The binder covered a surface of the target, a SLAP domain-containing protein from Bacilli, that took in a helix with charged side chains, the acidic loop following it, neighbouring strands and a stretch near the C-terminus. The binder was a nanobody (VHH), and residues are numbered sequentially along each chain rather than by an antibody scheme. Every structure and effect on binding described here came from a prediction model, so each is at best a plausible estimate and none was measured.

Target sequence: MTQTLQFEAAWDKTIANKDREKIKQEFIRVKENLSKEEKIQFTTLGHAINHKGELLVTVLVHNTSNSDFTFHHDTIQYHANGELIAGHIFTIPRLVIEKETSIPWTFIFPKQQILKKEIPSNGVILINKTSISGGFPSSTTDR

Starting nanobody: EVQLVESGGGLVQAGGSLRLSCVASGIRVKHKALAWYRQPPGNERDWVATIHNIDTSYADSVKGRFTVSRDNAKNTLYLQMNSLEPEDTATYYCWDLNREIWGQGTLVTVSS

A model of the two together, with the target as the first chain:
């Protein structure tokens, strides 16, 4: 894997040294296990709620493809403990994630897009590309 | 077409162990966000465990007793269940978080 770690310019200027090192260690931990079949993948670094009640989810965004990536009307969902916690459509034209590059980023979910009051740690970010309904065996909850 | 097929369920005494398998076809399990859920008789489906890339997470009720893993060569997701209790009695399902598909389930019955 030729994956490299980069920091967006504003992040690079403001991030504390200990946080930078922590992100580097997370990148080293995951980089050899990233899928080449999925172009965009995420590693969750943490979450917080700001004073406006917005959910901030910080991730490593991994572009493992051979082309640059930019978020354009992409649905981003935060799932934790088997539940959808928040979802939002993001367009981020100033963020270009170069081929074979990982970059830390914080998604900010507006308060009204948060579906649960308790926000568990260790959630997963998904980018909604395809939804295929599988049959749920005979039992149905009808709600 | 994408399918997930669970197996390995059965009747076991409290304190015993079982390993469940979920064989996938039509997708590769490698690096995917996959989960185990269970549905106790007459109850709603509960989340059990998630694996994504090399990261795992567990419901509090199973933490320390259950381990999720995968074998990429066999395209199979596993759930190792130890120290089973009657409250673990349920039909167990694997789930692909991104494609939102379920398997057919495998029944685990834990007797006291």

At the outset, CDR1 lay against the target's N33 to S35 and paired K32 with the target's E38. CDR2 met the target's R29, N33 and V124, while CDR3 ran along its S131 and I132. Framework residues Y37 and W47 rested near the target's N81 and G82. Each variant was compared with the parent sequence, meaning the best design up to that point.

## Variant 1: position 53

Changing N to M at position 53, in CDR2, was predicted to strengthen binding. The asparagine had rested against the target's N33, whereas methionine reached L34, and the binder's I54 picked up a contact with the target's V30. A flexible, nonpolar side chain probably suited these hydrophobic residues at the end of the helix better than a short amide. M53 was carried forward.

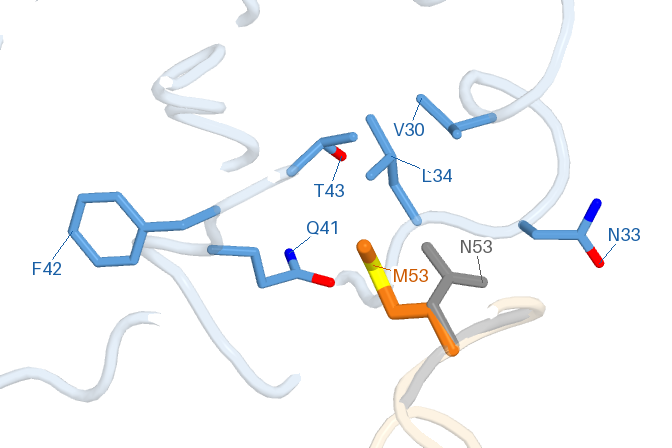
N to M at position 53 near the target's V30, N33, L34 and Q41, with the old side chain gray, the new one orange and target residues blue. Only one of the repeated predictions is pictured each time, with dashes for its possible hydrogen bonds; some don't hold up in repeat predictions, and the text doesn't count them.

## Variant 2: position 52

H to L at position 52, also in CDR2, gave a far poorer predicted binder. Histidine had lain against V124 on a target strand, and with leucine the model could no longer place the nanobody reliably. Leucine would seem a natural partner for valine, so hydrophobicity alone was evidently insufficient. The parent kept H52.

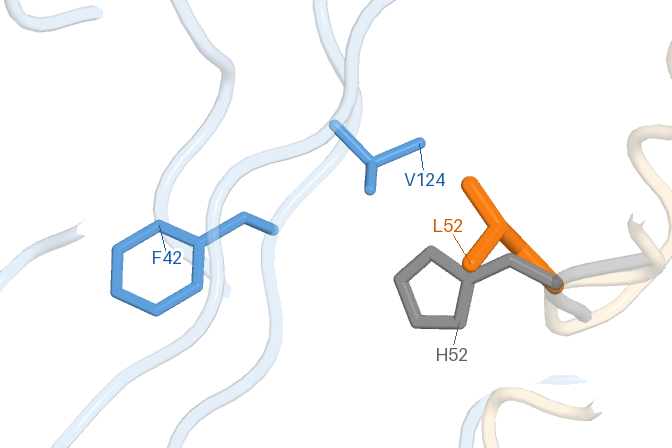
H to L at position 52, beside the target's F42 and V124.

## Variant 3: position 98

Replacing N with I at position 98, in CDR3, was predicted to weaken binding. N98 had touched the target's K129 and formed a main-chain hydrogen bond with T130. Isoleucine, along with the binder's L97, instead leaned on the target's L126, and the backbone bond from the binder's R99 to the target's I132 disappeared. The new hydrophobic contacts apparently did not repay the lost backbone pairing, and the mutation was dropped.

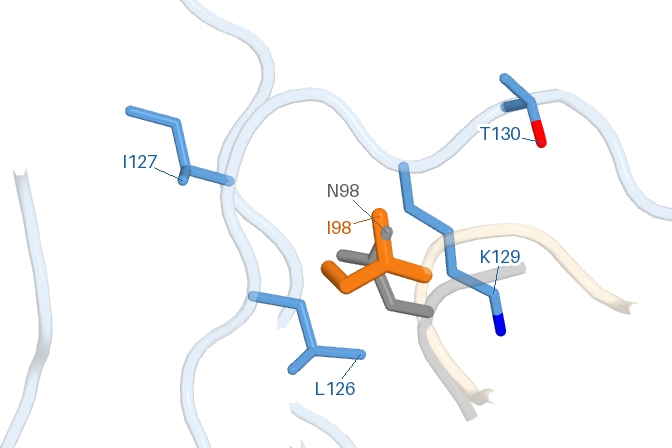
N to I at position 98, with the target's L126, I127, K129 and T130.

## Variant 4: position 31

A better predicted binder came from H to S at position 31, in CDR1. Histidine had hydrogen-bonded to the backbone of the target's N33 and covered N33, L34 and S35. Serine touched the target's E38 instead, while the binder's K30 came against N33. A smaller residue may have let CDR1 settle more comfortably on this loop, even at the cost of a hydrogen bond. S31 joined the parent sequence.

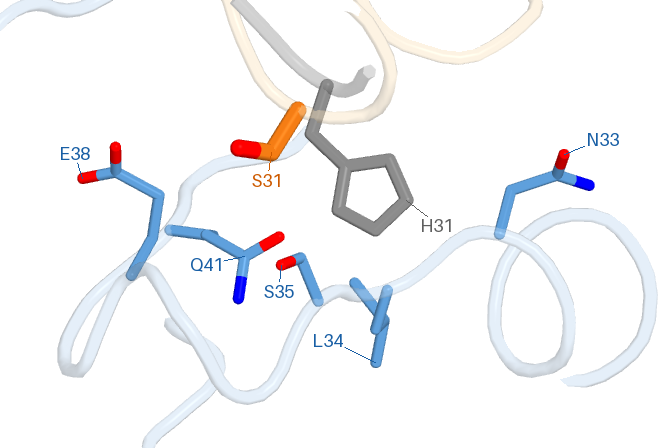
H to S at position 31, among the target's N33, L34, S35, E38 and Q41.

## Variant 5: position 28

R to K at position 28, in CDR1, left predicted binding essentially unchanged. Both side chains lay against the target's E37, and both offered a long, positively charged arm to the acidic loop, which probably made them interchangeable. The parent retained R28.

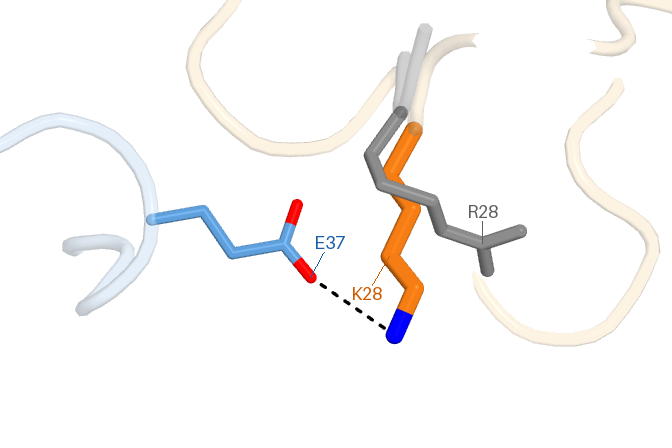
R to K at position 28, next to the target's E37.

## Variant 6: position 52

Mutating H to M at position 52 was predicted to weaken binding greatly. The histidine's contact with the target's V124 gave way to a complex with no dependable arrangement. Methionine is more adaptable than leucine yet fared similarly, suggesting that the flat ring or its polar nitrogens supplied something these aliphatic chains could not. H52 stayed.

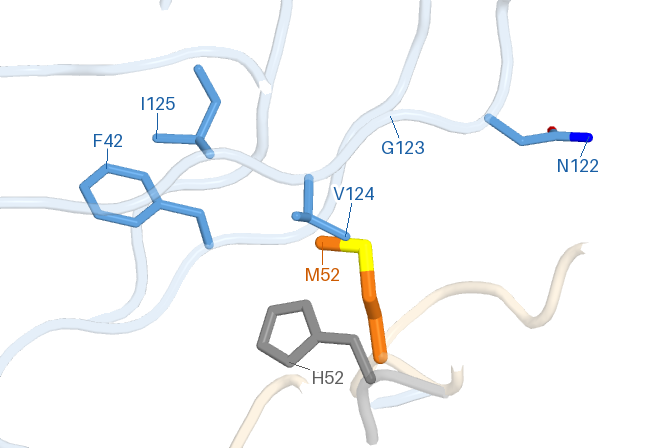
H to M at position 52, with the variant laid onto the earlier design's pose near the target's F42, N122 and V124.

## Variant 7: positions 55, 97 and 99

Together, D to Y at position 55, L to I at position 97 and R to Q at position 99 made a much poorer predicted binder. In CDR2, D55 had formed a salt bridge with the target's R29, despite sitting near the like-charged E26. In CDR3, L97 had only grazed the target's H79, V124, L126 and K129, while R99 had paired backbones with its I132.

The variant had no trustworthy docking. Losing the salt bridge was one plausible cause, but the mutations could not be separated, and none was kept.

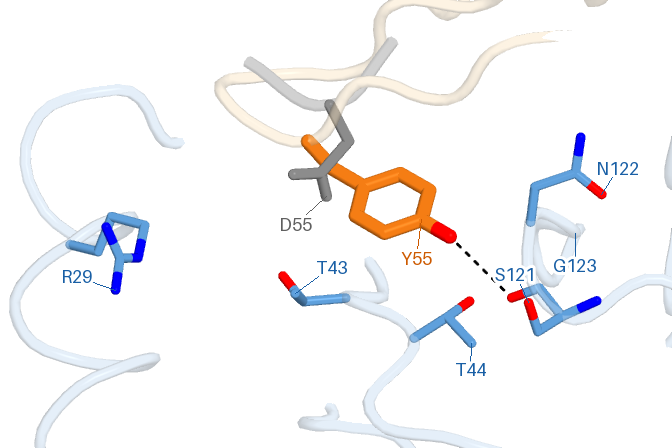
D to Y at position 55, with target residues including R29, T43 and N122.

## Variant 8: position 52

With H to D at position 52, binding was predicted to weaken sharply, and again no reliable complex emerged. Aspartate removed the ring that had lain on the target's V124 and brought a charge toward that nonpolar side chain, where shedding water would probably be costly. The parent sequence was unchanged.

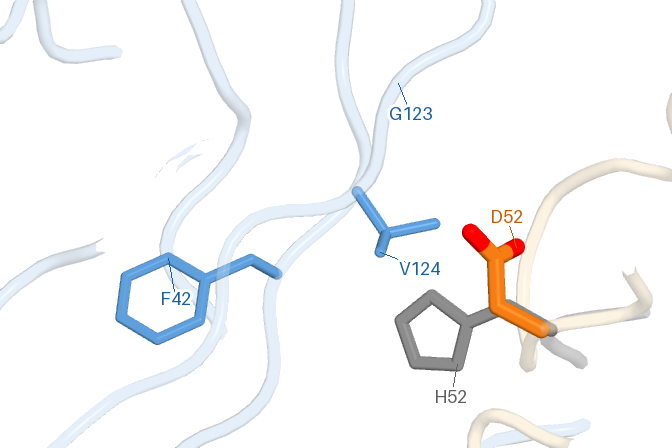
H to D at position 52, with the variant laid onto the earlier design's pose by the target's F42, G123 and V124.

## Variant 9: position 100

Shortening E to D at position 100, in CDR3, was predicted to strengthen binding. Aspartate preserved the glutamate's salt bridge with the target's K129 and its hydrogen bond to S131, though it no longer lay along the lysine. The binder's L97 also gained a backbone hydrogen bond to K129. The shorter acid may have drawn CDR3 into a closer fit, and D100 was adopted.

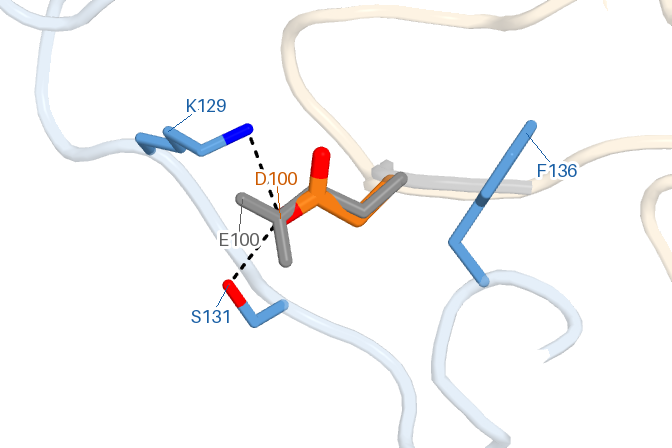
E to D at position 100, with the target's K129, S131 and F136.

## Variant 10: positions 52, 57 and 98

The combination of H to S at position 52, S to N at position 57 and N to Q at position 98 was a poorer predicted binder. S52 hardly reached the target's V124, while N57, in CDR2, added a hydrogen bond to the existing contact with the target's N122. Q98 kept the asparagine's bond to the target's I127 backbone and touched L126, but lost the pairing with T130.

The nanobody shifted, bringing M53 to the target's V30 and R99 into a salt bridge with its E38. It lost the bond from K30 to the target's L34, the contact of I54 with its N33, and the salt bridge from D55 to its R29. Removing H52 may have loosened CDR2, although no single mutation could be blamed. The set was discarded.

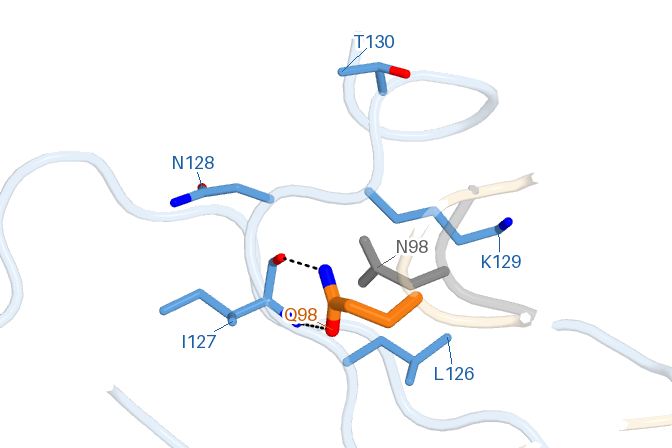
N to Q at position 98, alongside the target's L126 to T130.

## Variant 11: position 97

Predicted binding weakened greatly with L to A at position 97, and the model found no convincing placement. The leucine's one steady contact had been a backbone hydrogen bond to the target's K129, which alanine could in principle also make. That contact therefore did not explain the result; the leucine side chain may have supported the shape of CDR3. L97 was retained.

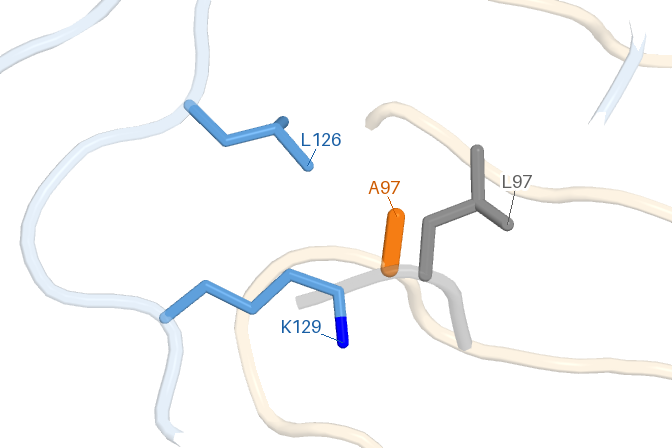
L to A at position 97, near the target's L126 and K129.

## Variant 12: position 100

D to S at position 100 was predicted to weaken binding. Serine hydrogen-bonded to the target's K129 and S131, but could not reproduce the aspartate's salt bridge with K129. Since both acids had formed that bridge, negative charge seemed useful here beyond hydrogen bonding alone. D100 remained in the parent.

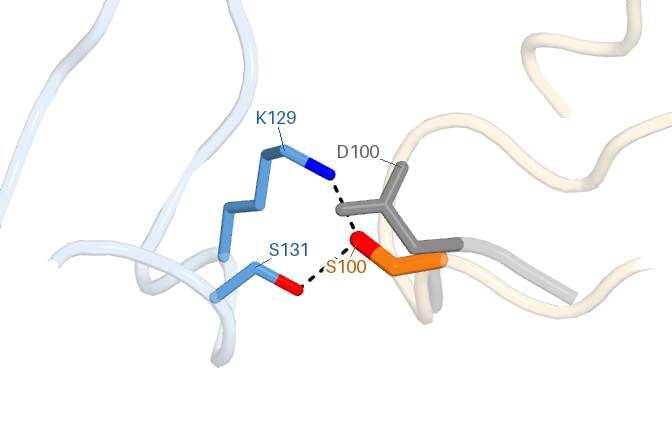
D to S at position 100, facing the target's K129 and S131.

## Variant 13: positions 30, 56 and 98

K to R at position 30, T to G at position 56 and N to Q at position 98 together yielded a better predicted binder. In CDR1, K30 had touched the target's N33 and bonded to the L34 backbone; arginine bonded to the E32 backbone and stretched across N33, L34 and S35. Position 56, in CDR2, made no lasting target contact with either residue. Q98 kept the bond to the target's I127 backbone and exchanged T130 for N128.

The nanobody shifted, giving R99 a salt bridge with the target's E38 and placing D55 near its like-charged E26. The arginine's broader coverage may have helped, but credit belonged to the set, particularly as Q98 had also appeared in the poorer variant 10. All three were carried forward.

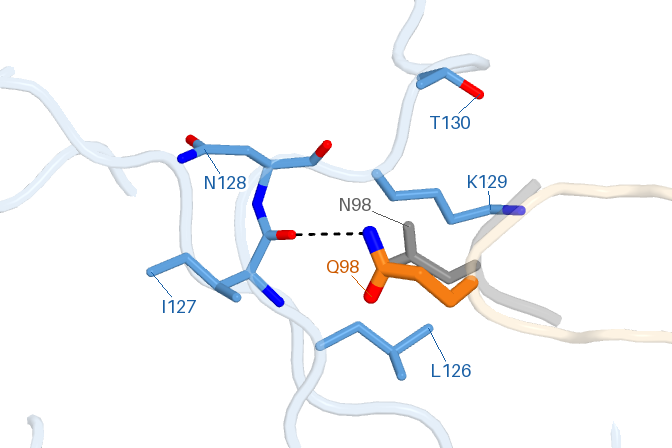
N to Q at position 98, with the target's I127, N128 and T130 and their neighbours.

## Variant 14: positions 31, 32 and 55

Combining S to R at position 31, K to Y at position 32 and D to S at position 55 was predicted to weaken binding severely. In the parent, S31 hydrogen-bonded to the target's Q41, while K32 and D55 formed salt bridges with its E38 and R29, respectively. The variant could not be docked with any certainty. Removing these charge pairs while enlarging residue 31 offered a likely explanation, though the individual costs were unknown. None was adopted.

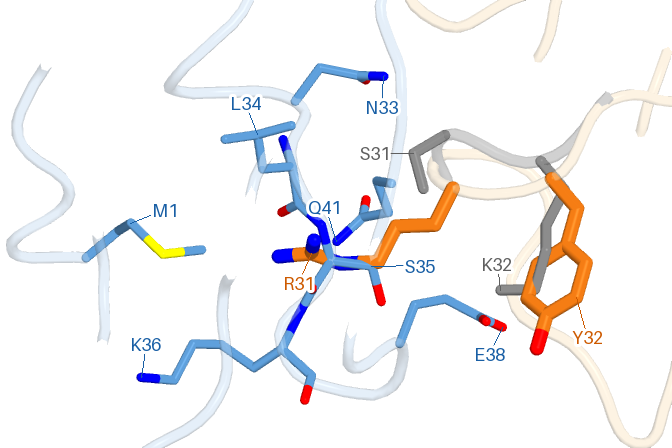
K to Y at position 32 and S to R at position 31, with the variant laid onto the earlier design's pose near the target's N33, E38 and Q41.

## Variant 15: position 97

L to D at position 97 produced a far poorer predicted binder, with no reliable placement to retain the backbone bond to the target's K129. An acid might have been expected to suit that lysine, but the result resembled the alanine's. Both were consistent with a need for leucine's nonpolar bulk, and the parent kept L97.

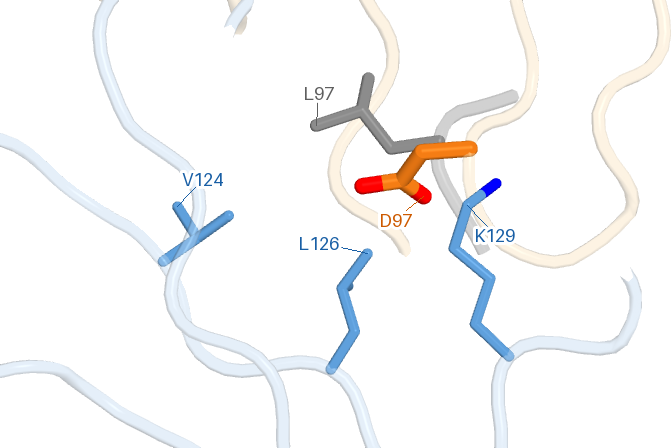
L to D at position 97, with the variant laid onto the earlier design's pose beside the target's V124, L126 and K129.

## What the predictions favored at this surface

The best design overall was variant 13, a far better predicted binder than the starting nanobody, with a confidently modelled interface. It carried R30, S31, M53, G56, Q98 and D100.

Final nanobody: EVQLVESGGGLVQAGGSLRLSCVASGIRVRSKALAWYRQPPGNERDWVATIHMIDGSYADSVKGRFTVSRDNAKNTLYLQMNSLEPEDTATYYCWDLQRDIWGQGTLVTVSS

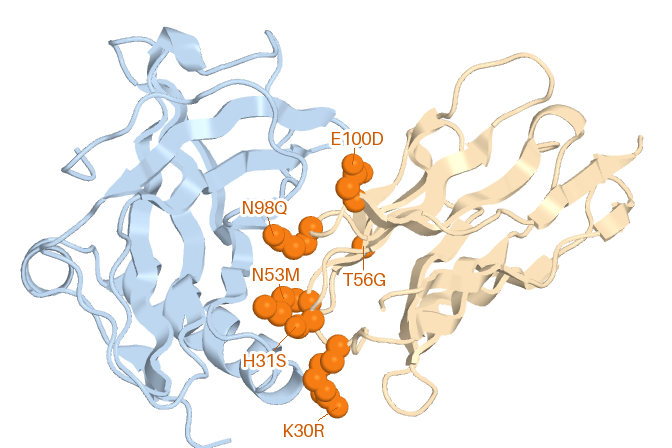
The whole final complex, with the target pale blue, the binder pale orange and the side chains that differ from the start as orange spheres.

Along the target's helix and acidic loop, the predictions favored a nonpolar methionine at binder position 53 against L34, a small serine at 31, and either arginine or lysine at 28 beside E37. The best design also laid R30 across the loop and matched charges, with K32 and R99 facing the target's E38 and D55 facing its R29, although these residues were changed only in combinations. Framework Y37 and W47 stayed against the target's N81 and G82 region and were never varied.

Along the target's I127 to S131, the predictions favored a polar amide at binder position 98 that could bond to the backbone, and a short acid at 100. That preference for aspartate was established before the last shift, after which its only steady contact was with the target's S131.

The predictions argued against isoleucine at 98, serine at 100 and combinations that stripped away salt bridges. Above all, they favored keeping H52 against the target's V124 and L97 in CDR3: both had modest contacts, yet every variant that replaced either was a poorer predicted binder.